Q: How does a small helical binder hold on to a site where greasy side chains lie among charged ones? It has to cover the nonpolar surface without stranding a charge away from water. The target is a glycoside hydrolase family 19 catalytic domain-containing protein from Sphingomonadales.

Target sequence: MTAKPRRALANPAAFFASLRSITGGLDQKQVNIVNAIMASAAAWPVGWLAYALATTWHEARFTPQREWGLGKGRPYAAPGKYGQPQYGRGLVQLTWDRNYEWADKALGLKGTLLKNFDLALDPVLSVRILIKGMEEGAFTGRSLSRYISDTGTHEQFVQARRIINGTDRADDIADIADKIQAALIRGGWA

Starting minibinder, 66 residues: LYAEVMKMLADLIDEGIKFFKGTKLEEEFLEILVEFLKDSKSAENAEEFKRFYEKFERKVEELMAR

Predicted structure:
Amino acid sequence: MTAKPRRALANPAAFFASLRSITGGLDQKQVNIVNAIMASAAAWPVGWLAYALATTWHEARFTPQREWGLGKGRPYAAPGKYGQPQYGRGLVQLTWDRNYEWADKALGLKGTLLKNFDLALDPVLSVRILIKGMEEGAFTGRSLSRYISDTGTHEQFVQARRIINGTDRADDIADIADKIQAALIRGGWA
Amino acid sequence: LYAEVMKMLADLIDEGIKFFKGTKLEEEFLEILVEFLKDSKSAENAEEFKRFYEKFERKVEELMAR
């Protein structure tokens, strides 16, 4: 197997001190998730990682979880092709049968995820879904490399909202990404 | 420790998926993976999580040897 260069924080304490200031604190489970994301994104430049972290803070507070209200009142709350409610699960709030089908295939799970959508709540799988989905543009057809250079600008982060969703809260998430990028730079991500 | 184990786990999952793809052992590998994911939820710290990882690694290696 060919080894790819892997980035890491030179100063994790500096990064996490800054991140806690951005988030208003972090518990140990949240720290574990952030560390898992960074380990899985070791090939990523600082701008990509900053945006993924900002997105997962905004969407899930670094906690793989079910969508609030379990999709009540939405078409996807009803079981579909696989007999399970299709509401959002995990760090990216994976929603709809088609996205579960994509995740199952992308991770090579051979139907295992389709038999049990709740596996998307597992931290290991949730992080893999996040990383692979953003790299491949699985959610909207738009990927990290399309929008964000190695160090992201505010405008690039605004436009990157299209990777996950339309443009709702695009400025809010971009503001978070600016701050997390500064924190990652302070922590020596390279 | 936790991030290091998560990285090793991700690598092992990827290697296992590739190694067992299309073989008669593929379903057994995926069952071992699901068992690990369910069991490791009880881990309260990185050292406990690492012990679940090591058990998973051993099972995968034994399956590869068959």

A: Comparing single changes to the binder, each against the running best, shows what suits the site. All structures and shifts in binding here are predicted, not measured.

Q: The opening round is L9S, in helix 1, where Leu9 rests against target Val124. Does this variant enhance binding?

A: Yes, predicted binding improves greatly, and it becomes the running best. Ser9 still touches Val124. Binder Met6 and Leu37 reach target Pro123 and Leu119 respectively, and binder Ser40 hydrogen-bonds to target Asp122, though binder Leu30 leaves target Leu109. The smaller side chain may let the helices settle more snugly.

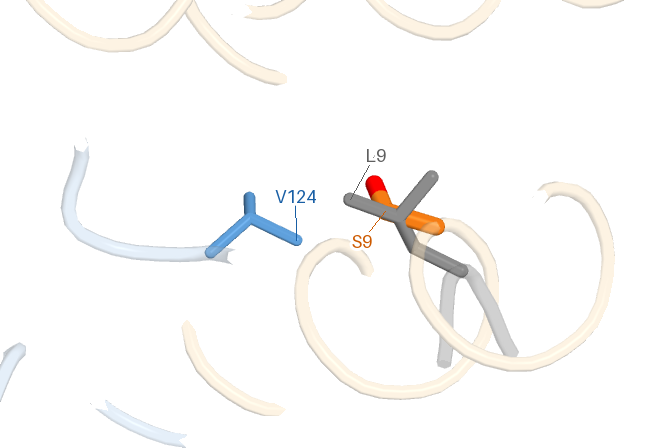
L9S beside target Val124, with the old side chain gray, the new one orange and target residues blue. Throughout, dashed lines are the polar contacts of just the one model drawn; the description keeps to bonds found in a majority of the models.

Q: Asp14, in helix 1, forms a salt bridge with target Arg128. If the running best acquires D14Y, which way does binding move?

A: Sharply downward, the prediction says. Tyr14 finds no lasting partner. Binder Lys41 also loses its backbone hydrogen bond to target Asp122, and binder Glu44 its salt bridge to target Lys29. A neutral ring probably cannot replace the charge pair.

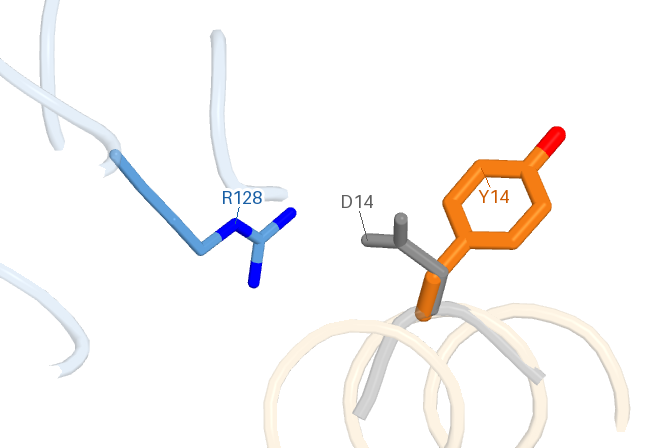
D14Y with target Arg128.

Q: Phe49, in helix 3, leans on target Val124. Is F49Y likely to gain or lose affinity?

A: It is predicted to lose a great deal. Tyr49 only grazes Val124. Binder Leu30 regains target Leu109, but binder Ser9, Val34 and Ser40 lose their respective links to target Val124, Leu119 and Asp122. The added hydroxyl may fit poorly in nonpolar surroundings and shift the helices.

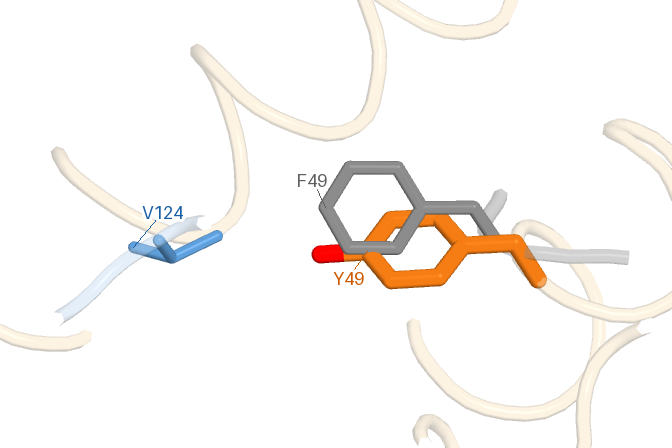
F49Y with target Val124.

Q: Does D14P, replacing the aspartate paired with target Arg128, favour or disfavour binding?

A: It strongly disfavours predicted binding, and the binder cannot be placed reliably on the target. Proline removes the charge and lacks the backbone hydrogen a helix needs, so it plausibly distorts helix 1 as well.

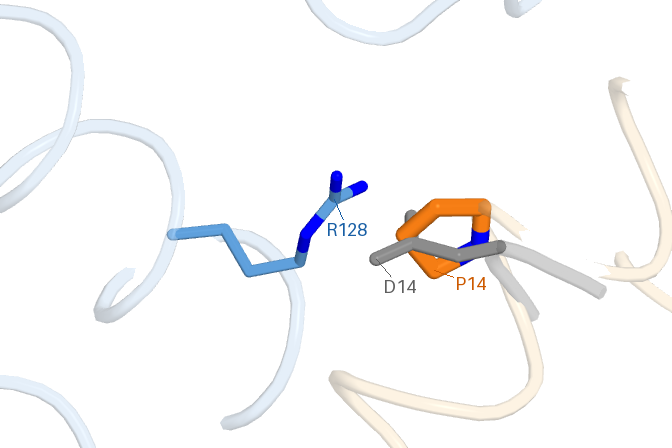
D14P with target Arg128.

Q: Val34, in helix 2, touches target Leu119. Does V34W enhance binding?

A: No, computed binding falls steeply. No dependable bound arrangement emerges, so there are no new contacts to interpret. Tryptophan may simply be too large for the space.

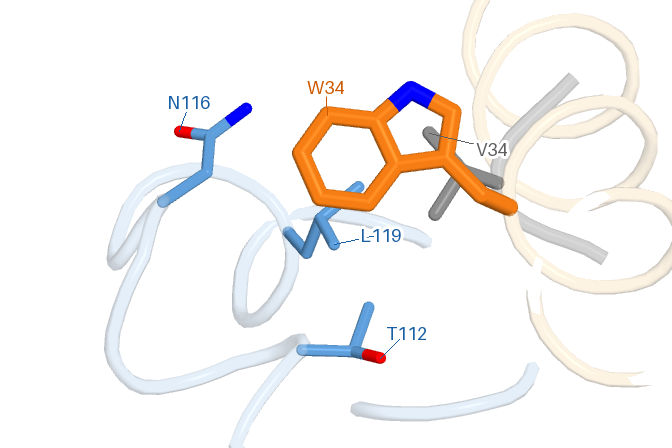
V34W with target Thr112, Asn116 and Leu119.

Q: Suppose the running best takes D14E, lengthening the acid that pairs with target Arg128. Where does binding go?

A: Downward in the prediction, though less than with tyrosine or proline. Glu14 hardly reaches Arg128, and the backbone hydrogen bond between binder Lys41 and target Asp122 goes. Binder Lys7 no longer sits near the like charge of target Arg6, but that does not compensate. The bridge seems to need aspartate's length as well as its charge.

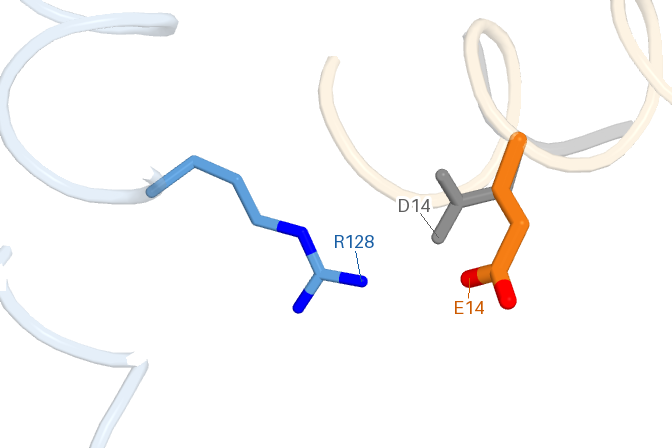
D14E with target Arg128.

Q: Glu44, in a binder loop, pairs with target Lys29. Should E44Y gain or lose affinity?

A: It is expected to lose affinity. Tyr44 makes no consistent contact with the target, so the missing salt bridge is the likely cost.

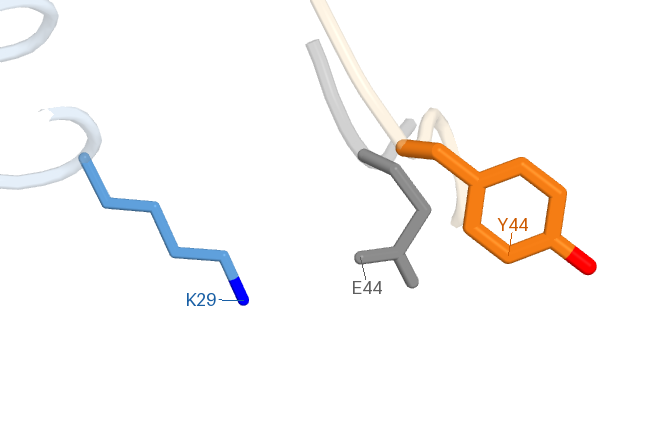
E44Y with target Lys29.

Q: Ser40, in helix 2, hydrogen-bonds to target Asp122. Is S40K favourable for binding?

A: It is modelled as highly unfavourable. Lys40 does form a salt bridge with Asp122 and touches target Val124. However, binder Val34 loses target Leu119, and binder Lys41 loses both target Leu121 and its backbone hydrogen bond to Asp122. Fitting in the long side chain apparently costs more than the new bridge returns.

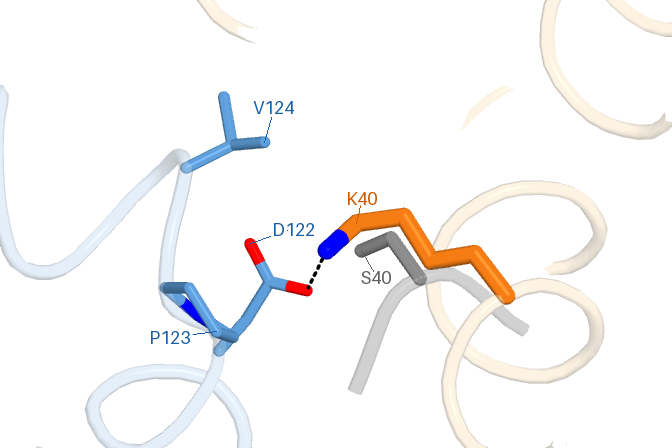
S40K with target Asp122, Pro123 and Val124.

Q: The running best still carries only L9S. Its loop residue Lys21 has no regular contact with the target. Does K21D enhance binding?

A: Yes, predicted binding improves, and the change is kept. Asp21 forms a salt bridge with target Lys110, and binder Leu30 and Val34 both meet target Thr112, although the backbone hydrogen bond between binder Lys41 and target Asp122 is lost. Reversing the charge probably draws this loop toward the target's lysine.

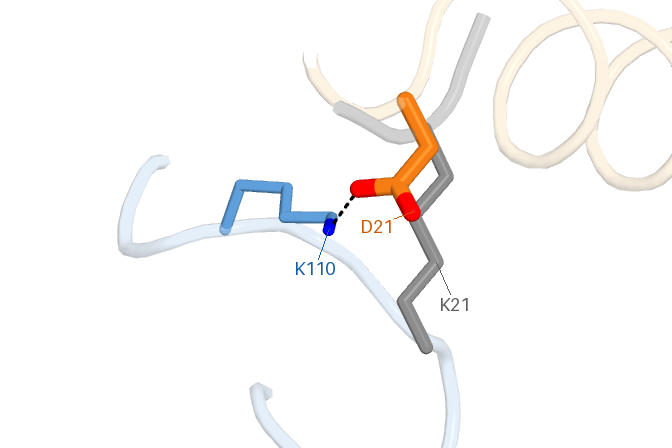
K21D with target Lys110.

Q: Glu26, in helix 2, also pairs with target Lys110. Which direction would binding take with E26Y?

A: Downward, by the prediction. Tyr26 lies against Lys110 and hydrogen-bonds to the backbone of target Gly108, but the salt bridge is gone, and binder Leu30 and Val34 leave target Thr112. The new contacts seem to be worth less than those they displace.

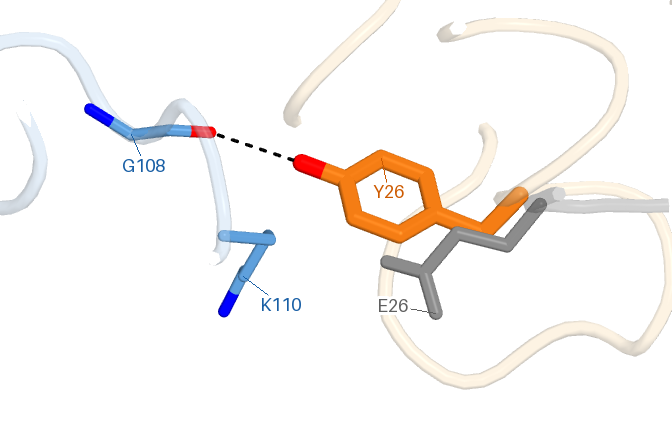
E26Y with target Gly108 and Lys110.

Q: Phe36, in helix 2, only brushes target Val124. Is F36R likely to gain or lose affinity?

A: A large loss is predicted, with no trustworthy placement of the binder. So light a contact hardly explains that. Phe36 may support the binder's own core, where a charged arginine would be costly to bury.

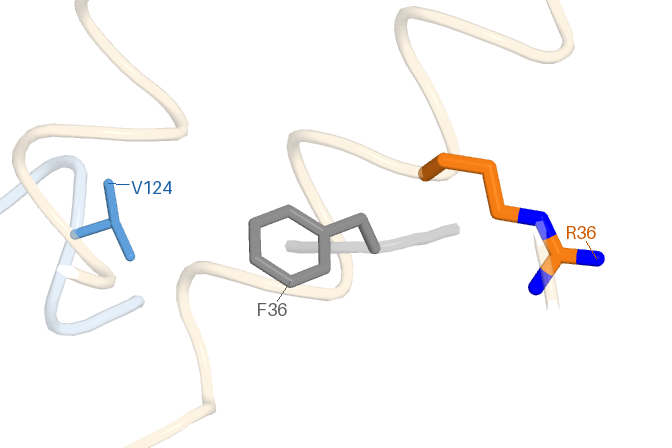
F36R laid onto the running best's pose, with target Val124.

Q: Lys7, in helix 1, has no stable target partner in the running best. Does K7L favour or disfavour binding?

A: It favours modelled binding and is carried forward. Leu7 settles against target Ala39. Leucine suits a helix and probably covers this small nonpolar patch better than lysine does.

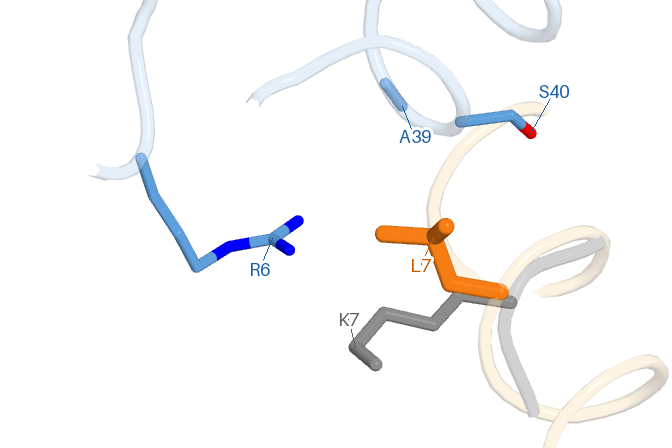
K7L with target Arg6, Ala39 and Ser40.

Q: Lys41, in helix 2, touches target Leu121 and Asp122 and lies near the like charge of target Arg66. Does K41M enhance binding?

A: Yes, computed binding rises, and this becomes the running best. Met41 keeps both contacts and adds target Leu119. The gain may come from extra nonpolar contact, relief of repulsion or both; this round cannot separate them.

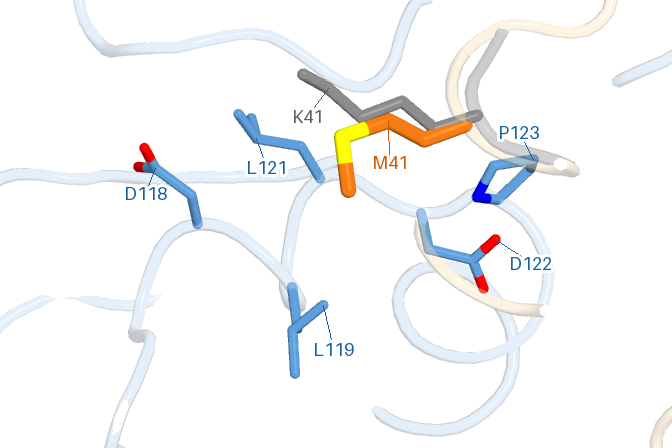
K41M with target Asp118, Leu119, Leu121, Asp122 and Pro123.

Q: Thr23 sits in a binder loop without a persistent target contact. If the running best acquires T23S, which way does binding move?

A: Probably nowhere: the prediction stays about flat, and Thr23 remains. Ser23 does not engage the target either, so the methyl group seems to matter little.

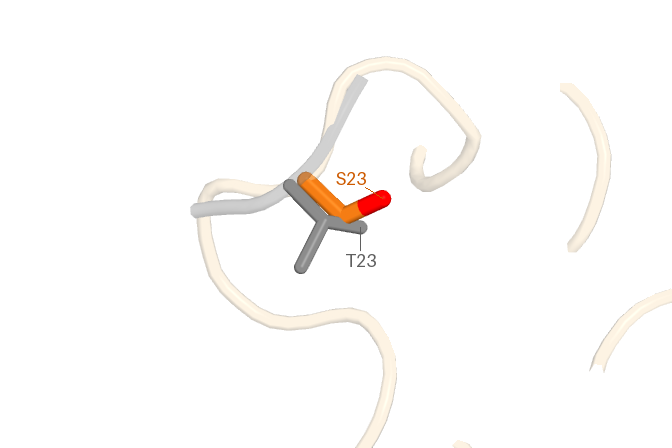
T23S, with no target residue near enough to be drawn.

Q: E26D shortens the helix 2 acid that pairs with target Lys110. Is affinity likely to rise or fall?

A: Likely neither. Predicted affinity roughly holds, and Glu26 stays. Asp26 lies against Lys110 and keeps the salt bridge, perhaps because the flexible lysine can meet an acid of either length.

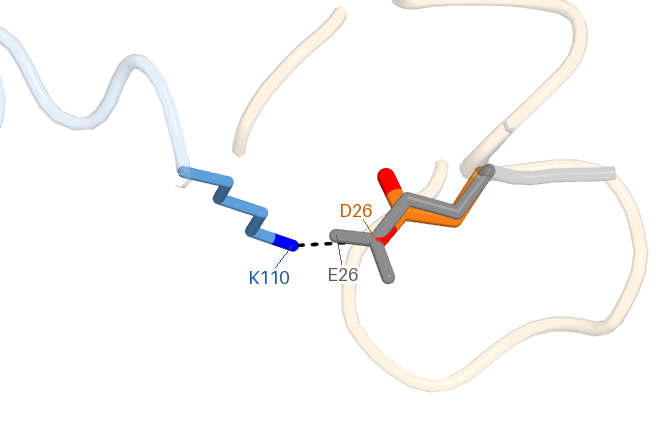
E26D with target Lys110.

Q: Which design is best overall?

A: The one carrying L9S, K21D, K7L and K41M. It is predicted to bind far better than the start, and its interface is modelled with confidence.

Its sequence: LYAEVMLMSADLIDEGIKFFDGTKLEEEFLEILVEFLKDSMSAENAEEFKRFYEKFERKVEELMAR

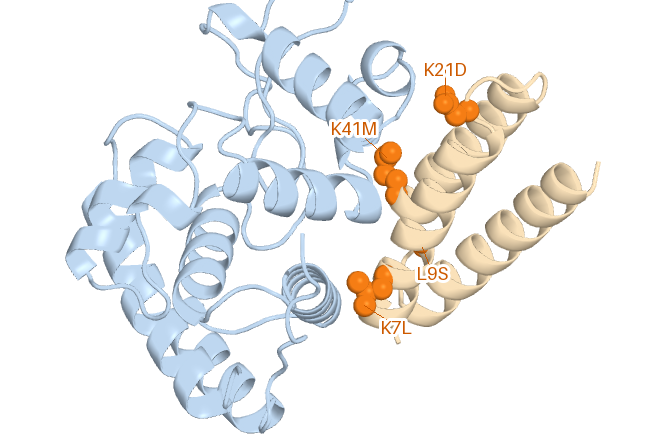
The whole final complex, with the target pale blue, the binder pale orange and side chains that differ from the start as orange spheres.

Q: What does this target want from a binder?

A: The predictions favour a largely nonpolar centre. Binder Met6, Phe36 and Phe49 gather around target Val124, binder Val34, Leu37 and Met41 cover target Leu119, and binder Leu7 extends the contact to target Ala39. Small residues belong among them: serine is preferred to leucine at binder position 9, and to lysine at position 40, where it hydrogen-bonds to target Asp122.

Around that centre, they favour binder acids facing the target's positive charges: Asp14 for Arg128, Glu44 for Lys29, and Asp21 plus either acid at position 26 for Lys110. Position 14 is stricter, since even glutamate falls short.

They argue against trading those acids for tyrosine, putting proline at 14, adding tryptophan's bulk at 34, or bringing a charge to 36 or a hydroxyl to 49. A new hydrogen bond or salt bridge appears to help only when the surrounding packing survives it.